The target is 5-formyltetrahydrofolate cyclo-ligase from Eubacteriales.

Target sequence: MDSAKAALRRVMKARIAALDAAYDKAAGEGIVRRLTAHPAWAAADSVFCYVGRRGEIDTRPLLRAALEEGKTLAVPLCMGPGMMQARAVRSLEELAPAGPYGIPEPPAGAPEVPPQRLALCVLPCLAAAPDGTRLGYGGGYYDRFLPLACNAVKIALCRAVLLEPVLPRECHDVRADFVLTEGALYACKGGG

Starting minibinder sequence: MKKKLSKKEQKEEIEKYVEKSYKESKEKGLSIKTFAKKTKKYLKKKNFSEKLGIIVMTLVKIQ

This is the structural model for those sequences.
């Protein structure tokens, strides 16, 4: 099972690296547009959203929209291997290049948002399936975090060309409630 | 709060409210933001799950 996921991650990383730049930009913008115009976004007073790095959807417009709309915006702070917290930021200028991957992170003193108080979690993935299965980067960060965010709707962002009909899933893998592409929103069974 | 509905019962009531509210909102040309705010107010009054309400609103929109 682990070797199957590792092989698939290598395949998906190669596909991501080969994406046409114009498509990648347009798909990311389309995903952002669809999410920010959606009732789930409008209803959420608090949002946990990753800061997109190279190869990921550019989430900065989502982060900016959350702040402009007066939502509590939380971003990940790495606390150790496979461990992260949701930390509130008041502006994108508070994010500084840090951590093992050079990803912008909130300052260490940024207040924690208790995971159970999050209304919406926006999730990264290398690939996703319409049933809510996500292929992540292998660190276990979201699978450990998301059960704590027990009141949040989980939406995985996936460019349509990276959507797979079926992905391997283990019993410990946390499904998204929805998968959102630039072309459609998929409601996933067992949503809770 | 005196009579606590199960999650299934809450979902059924939320579905009825949201379907009616969404239809009315579309007929009046109201924004998605206004629709979401009305639904959140209803959920708070009924002490219903906010997550469940967001899920139901999402499902009604994609239909």
């Amino acid at each position: 099972m682990d070797s199957a996921k590792a092989a698939l991650r290598r395949v998906m990383k190669a596909r991501i690296a080969a994406l046409d730049a114009a498509y990648d930009k347009a798909a990311g913008e389309g995903i952002v547009r669809r999410l920010t115009a959606h009732p789930a976004w409008a209803a959420a007073d608090s949002v946990f959203c990753y800061v997109g790095r190279r190869g990921e959807i550019d989430t900065r417009p989502l982060l900016r929209a959350a702040l402009e709309e007066g939502k509590t915006l939380a971003v990940p702070l790495c606390m150790g291997p496979g461990m992260m917290q949701a930390r509130a930021v008041r502006s994108l200028e508070e994010l500084a290049p840090a951590g093992p991957y050079g990803i912008p992170e909130p300052p260490a003193g940024a207040p924690e948002v208790p995971p159970q108080r999050l209304a919406l979690c926006v999730l990264p993935c290398l690939a996703a399936a319409p049933d809510g299965t996500r292929l992540g980067y292998g660190g276990g960060y979201y699978d450990r975090f998301l059960p704590l965010a027990c009141n949040a709707v989980k939406i995985a962002l996936c460019r349509a060309v990276l959507l797979e009909p079926v992905l391997p899933r283990e019993c410990h893998d946390v499904r998204a409630d929805f998968v959102l592409t630039e072309g459609a929103l998929y409601a996933c069974k067992g949503g809770g | 709060m005196k009579k606590k509905l199960s999650k299934k019962e809450q979902k059924e009531e939320i579905e009825k409210y949201v379907e009616k509210s969404y239809k009315e909102s579309k007929e009046k040309g109201l924004s998605i933001k206004t629709f979401a705010k009305k639904t959140k107010k209803y959920l708070k009054k009924k002490n219903f799950s906010e997550k469940l309400g967001i899920i139901v609103m999402t499902l009604v929109k994609i239909q």

All structures here are computer models, and every effect on binding is predicted from them rather than measured.

## Trial 1: Leu54

Changing isoleucine 54 to leucine, in the binder's third helix, leaves predicted affinity about the same. Leucine keeps the contacts with target Ala40, Ala43 and Val153 and also reaches Ala119, while a few contacts shift farther along the helix. This nonpolar patch appears to accept either isomer. The starting design remains the parent sequence, on which the next substitution is made.

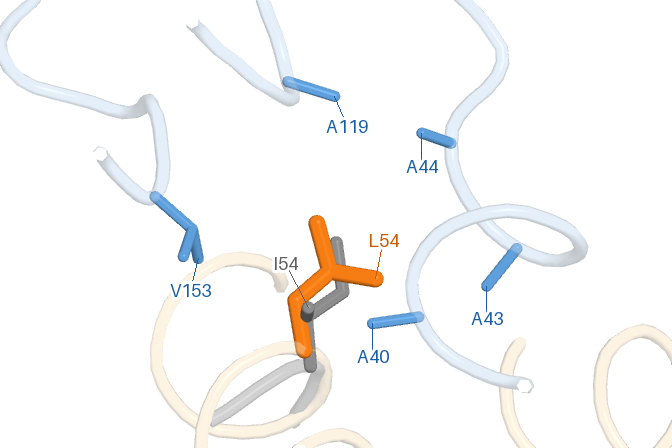
Isoleucine 54 to leucine, with the old side chain in gray, the new one in orange and target residues, including Ala40, Ala43, Ala119 and Val153, in blue. Dashes in these pictures mark polar contacts in a single prediction; only those that persist from model to model count as bonds in the text.

## Trial 2: Met54

The substitution of isoleucine 54 to methionine ranks level with the parent sequence. The longer, more flexible side chain still meets target Ala40 and Val153, trading Ala43 for Ala44 and Ala119. With three hydrophobic residues faring alike, covering the patch probably matters more than the exact shape that covers it. Ile54 stays.

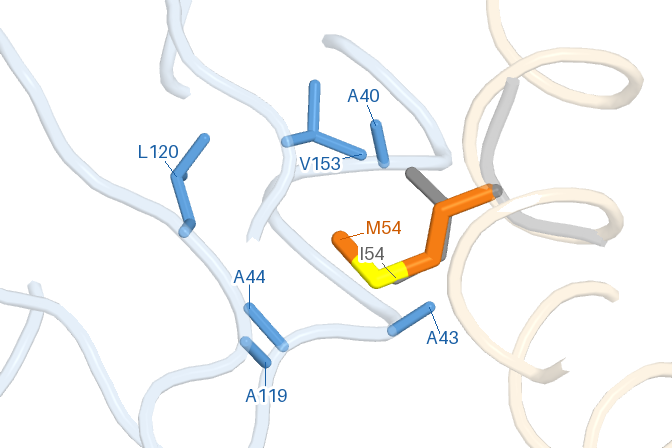
Isoleucine 54 to methionine among target Ala40, Ala43, Ala44, Ala119 and Val153.

## Trial 3: Tyr61

Near the end of the third helix, lysine 61 to tyrosine is predicted to strengthen binding. Lysine touches only target Pro39, whereas tyrosine lies against both Pro39 and His38. An aromatic ring offers a broad, rigid face to the rings of proline and histidine, which plausibly suits this spot better than a flexible charged chain. Tyr61 enters the parent sequence.

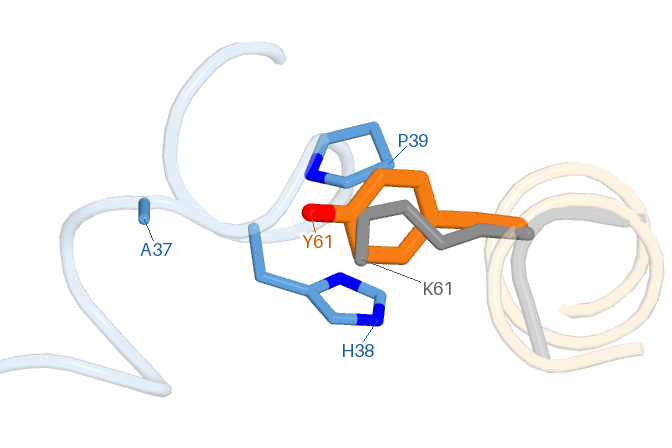
Lysine 61 to tyrosine beside target Ala37, His38 and Pro39.

## Trial 4: Leu35 and Arg40

With phenylalanine 35 to leucine and lysine 40 to arginine, both in the binder's second helix, predicted affinity is much lower. Phe35 rests on target Pro39, but leucine finds no lasting contact. Arginine preserves the salt bridge to target Asp45 and still touches Ala43, yet loses lysine's hydrogen bond to the Ala43 backbone. Either loss could be responsible, and neither substitution is kept.

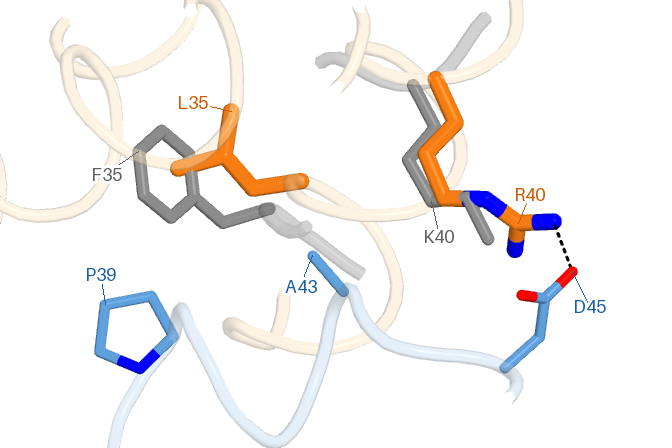
Phenylalanine 35 to leucine and lysine 40 to arginine, with target Pro39, Ala43 and Asp45.

## Trial 5: Ile58

Threonine 58 to isoleucine, in the third helix, ranks worse. Isoleucine retains threonine's contacts with target His38 and Phe178 and adds Ala40 and Leu185. Its neighbours adjust, with binder Ile54 leaving target Ala43 and binder Met57 meeting it. The extra bulk may disturb how the helix sits, or the hydroxyl may be missed, but the contacts do not settle the cause. The parent sequence keeps Thr58.

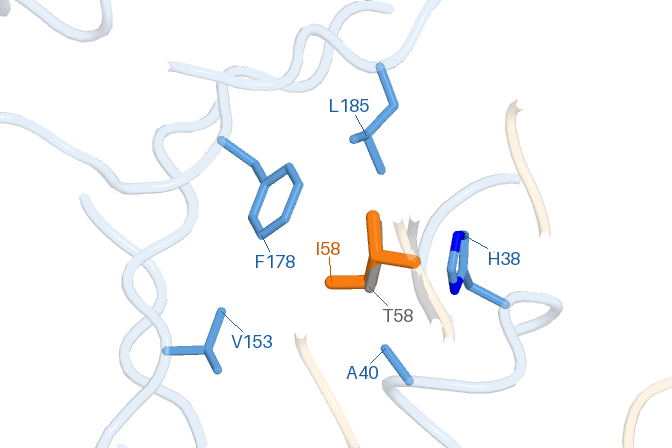
Threonine 58 to isoleucine near target His38, Ala40, Phe178 and Leu185.

## Trial 6: Leu62

Predicted binding is essentially unchanged by isoleucine 62 to leucine, next to the binder's C-terminus. Both side chains lean on target Leu185 and nothing else. Moving the branch point apparently offers this part of the target nothing new, so the substitution is not carried forward.

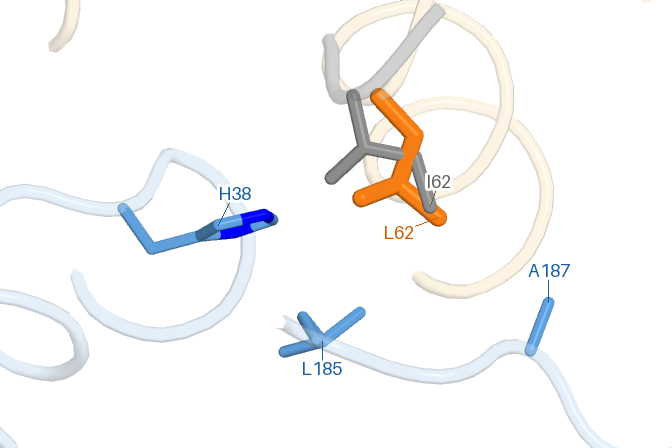
Isoleucine 62 to leucine with target His38, Leu185 and Ala187.

## Trial 7: Leu50

Changing glutamate 50 to leucine, early in the third helix, gives higher predicted affinity. Glutamate only grazes target Ala43, and leucine brushes Ala43 and Ala119 just as lightly, while binder Lys51 loses touch with target Val153. Packing therefore explains little. The benefit may come from removing a negative charge, since Glu50 lies near target Asp45 in the starting model. Leu50 is adopted.

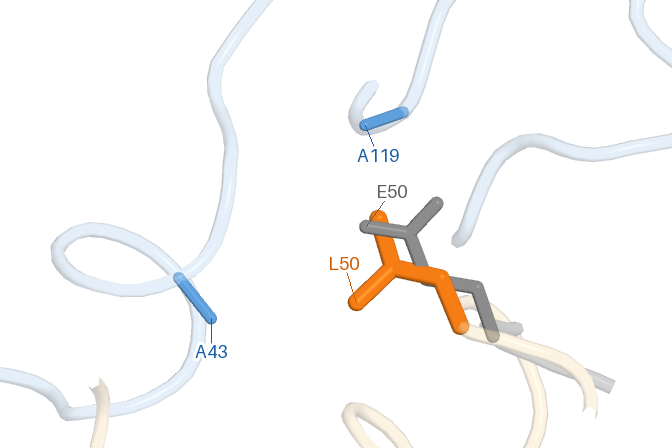
Glutamate 50 to leucine next to target Ala43 and Ala119.

## Trial 8: Ile59 and Asp62

Together, leucine 59 to isoleucine and isoleucine 62 to aspartate rank better than the parent sequence. Binder position 59 contacts target Phe178 before and after. Aspartate maintains the contact with target Leu185 and adds a hydrogen bond to His38, whose ring can donate to a carboxylate. That bond is an attractive explanation, although this trial cannot separate the two substitutions. Both are carried forward.

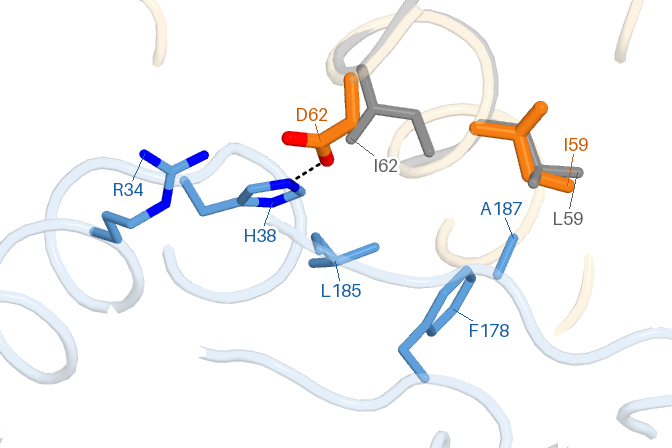
Leucine 59 to isoleucine and isoleucine 62 to aspartate, with target residues including His38, Phe178 and Leu185.

## Trial 9: Phe59 and Thr61

Pairing isoleucine 59 to phenylalanine with tyrosine 61 to threonine is predicted to weaken binding. The new phenylalanine meets target Ala187 instead of Phe178, so no aromatic pairing results. The short threonine holds on to target Pro39 but misses His38, and binder Thr58 also parts from target Leu185. Lost packing at either substituted position could account for the decline. Ile59 and Tyr61 remain.

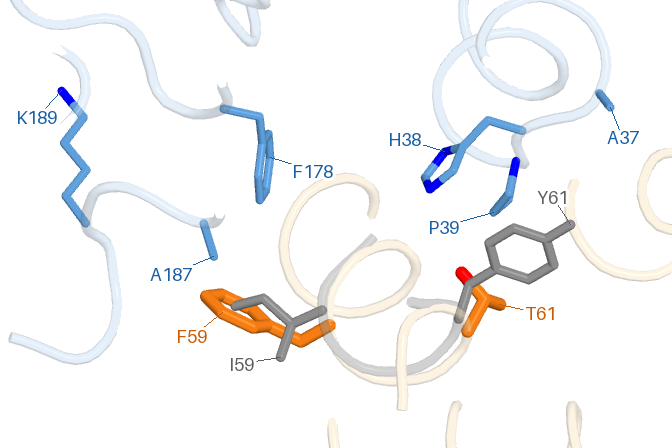
Isoleucine 59 to phenylalanine and tyrosine 61 to threonine, near target His38, Pro39, Phe178 and Ala187.

## Trial 10: Val62

Aspartate 62 to valine ranks far worse. Valine still sits against target Leu185, but its hydrocarbon side chain cannot form the hydrogen bond to His38. As this is the only substitution, it suggests that the polar interaction is much of aspartate's value and that touching Leu185 does not replace it. The parent sequence retains Asp62.

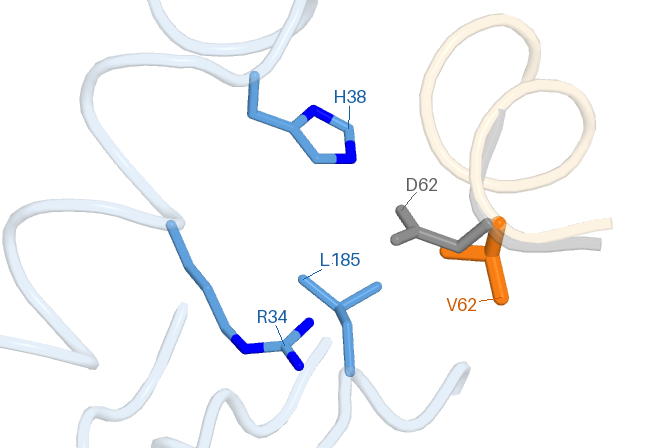
Aspartate 62 to valine beside target Arg34, His38 and Leu185.

## Trial 11: Phe61

Tyrosine 61 to phenylalanine makes little difference to predicted affinity. The ring covers target His38 and Pro39 with or without its hydroxyl. This points to the aromatic face as the useful part of the binder's tyrosine, which stays in place.

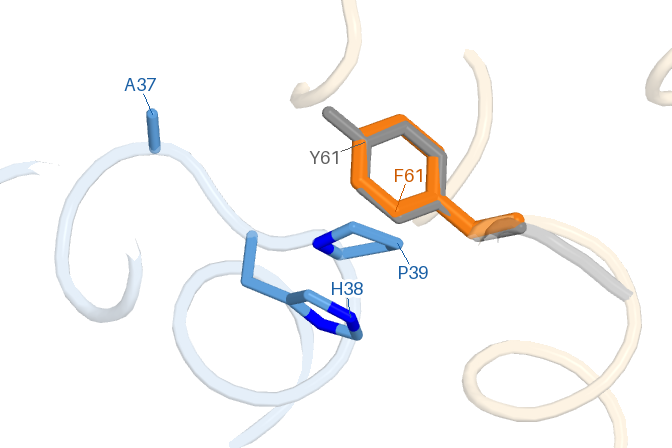
Tyrosine 61 to phenylalanine with target Ala37, His38 and Pro39.

## Trial 12: Ala62

Predicted affinity is lower with aspartate 62 to alanine. The methyl group makes no persistent contact, giving up both the hydrogen bond to target His38 and the packing against Leu185. Loss of the bond is common to alanine and valine and is the likely cause, though the contacts do not explain why valine fares worse. Alanine is set aside.

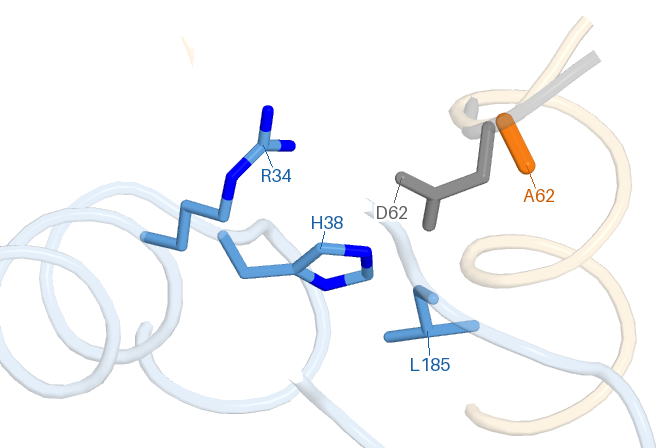
Aspartate 62 to alanine near target Arg34, His38 and Leu185.

## Trial 13: Ser58

The design with threonine 58 to serine ranks about the same as the parent sequence. Threonine here touches target His38, Phe178 and Leu185, while serine reaches only Phe178, and binder Met57 picks up target Pro39. Read alongside isoleucine, which adds contacts yet ranks worse, this suggests that small size or a hydroxyl matters more here than extensive packing. Thr58 is retained.

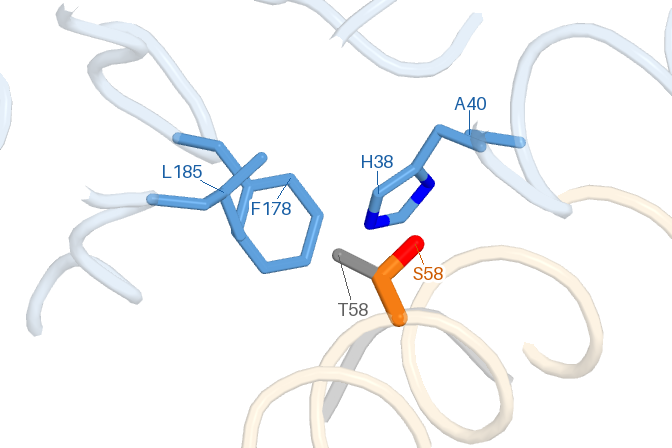
Threonine 58 to serine among target His38, Ala40, Phe178 and Leu185.

## Trial 14: Leu32

In the binder's second helix, isoleucine 32 to leucine is predicted to weaken binding. Isoleucine sits against target Pro39, whereas leucine only skims Pro39 and Ala37. The two are equal in size and similarly hydrophobic, so shape is the probable difference: branching close to the backbone seems to put isoleucine's bulk where the proline is. Ile32 stays.

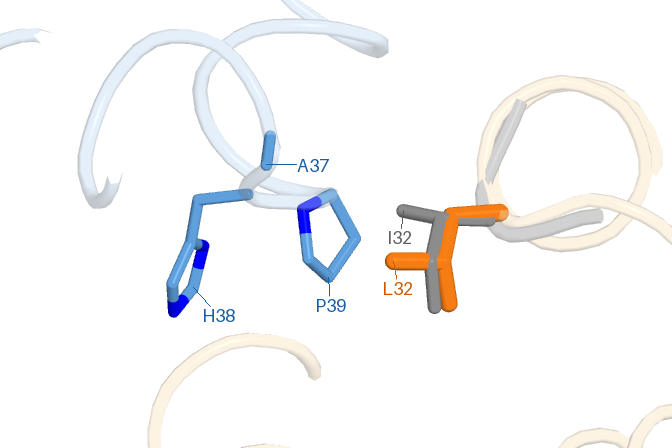
Isoleucine 32 to leucine beside target Ala37, His38 and Pro39.

## Trial 15: Lys50 and Gln62

Combining leucine 50 to lysine with aspartate 62 to glutamine lowers predicted affinity sharply. Lysine loses leucine's light contact with target Ala43 and Ala119. Glutamine still touches target Leu185 but hydrogen bonds to that residue's backbone instead of to His38. Binder Lys40 also loses its bond to the backbone of target Ala43. The new hydrogen bond evidently does not offset these changes, whose separate costs are unknown. Both substitutions are dropped.

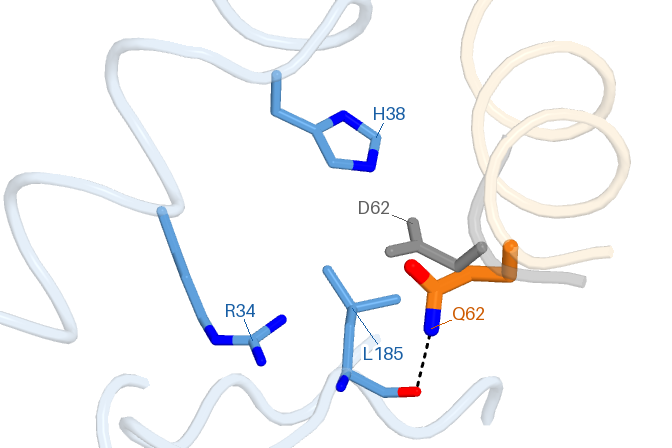
Aspartate 62 to glutamine with target Arg34, His38 and Leu185.

## Trial 16: Leu36

Alanine 36 to leucine, in the second helix, ranks worse. Alanine nestles against target Pro39, Ala42 and Ala43, and leucine keeps only the two alanines. Binder Phe35 also leaves target Pro39, binder Lys40 loses its salt bridge to target Asp45, and binder Thr58 leaves target Leu185. New contacts from binder Lys51, including a salt bridge to target Asp177, do not compensate. The larger side chain probably shifts a closely fitted helix, and the parent sequence keeps Ala36.

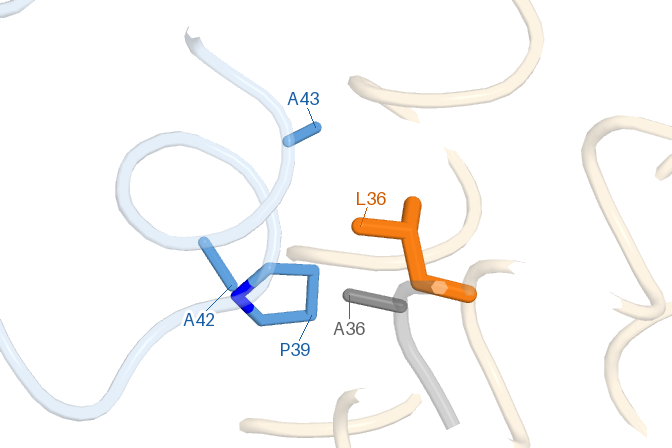
Alanine 36 to leucine near target Pro39, Ala42 and Ala43.

## Trial 17: Tyr35 and Ile62

Phenylalanine 35 to tyrosine, made together with aspartate 62 to isoleucine, is predicted to weaken binding greatly. Tyrosine preserves the contact with target Pro39. Isoleucine touches target Leu185 but forfeits the hydrogen bond to His38. The resemblance to valine makes position 62 the likelier cause, although a cost from Tyr35 cannot be excluded. The parent sequence is unchanged.

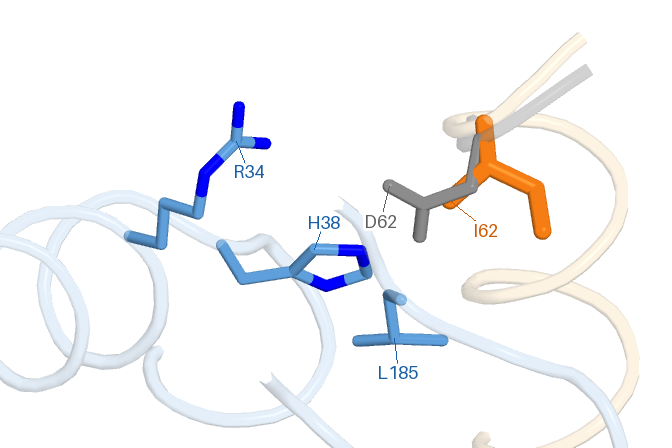
Aspartate 62 to isoleucine next to target Arg34, His38 and Leu185.

## Trial 18: Gln61

With tyrosine 61 to glutamine, the design ranks far worse. Glutamine reaches target Pro39 but not His38, as with lysine and threonine at this position. Added contacts of binder Lys51 with target Val153 and binder Met57 with target Pro39 do not make up the difference. The pattern supports a preference for an aromatic ring spanning His38 and Pro39, and Tyr61 is kept.

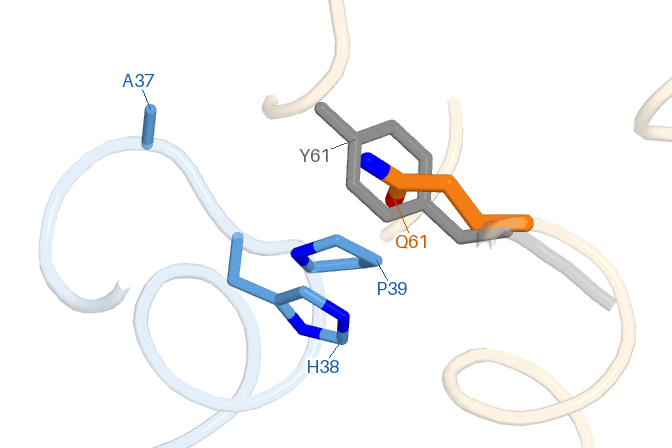
Tyrosine 61 to glutamine beside target Ala37, His38 and Pro39.

## The final design and what the target favors

The best design is the one from trial 8, which ranks far better than the start and has a confidently predicted interface. It carries glutamate 50 to leucine, leucine 59 to isoleucine, lysine 61 to tyrosine and isoleucine 62 to aspartate.

Final sequence: MKKKLSKKEQKEEIEKYVEKSYKESKEKGLSIKTFAKKTKKYLKKKNFSLKLGIIVMTIVYDQ

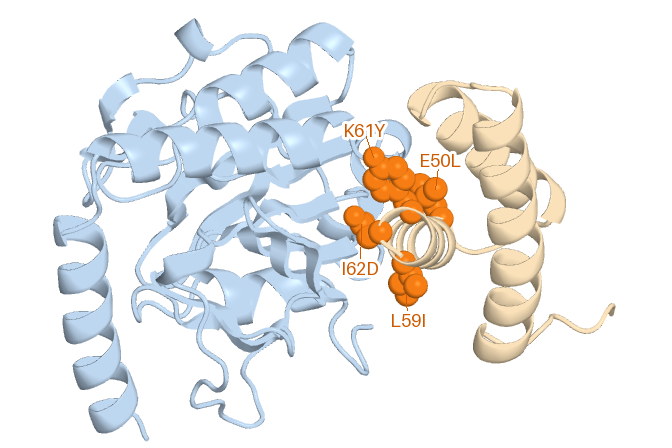
The whole final complex, with the target in pale blue, the binder in pale orange and side chains that differ from the start as orange spheres.

The predictions favor a binder that closes around target His38 and Pro39. On the binder's third helix, that means an aromatic ring at 61, either tyrosine or phenylalanine, and an aspartate at 62 to hydrogen bond with the histidine. On the second helix, they favor isoleucine at 32 and a small residue, alanine, at 36. Binder Phe35 against target Pro39 and binder Lys40 against target Ala43 and Asp45 also look worth keeping, though neither is tested alone.

Binder position 54 accepts isoleucine, leucine or methionine over target Ala40 and Val153. Target Phe178 is covered by binder Ile55, Ile59 and position 58, where threonine or serine serves. At binder position 50, leucine is preferred to glutamate despite making little contact.

The predictions argue against added bulk at binder positions 36 and 58, leucine at 32, loss of the ring at 61, and any replacement at 62 that gives up the hydrogen bond to target His38.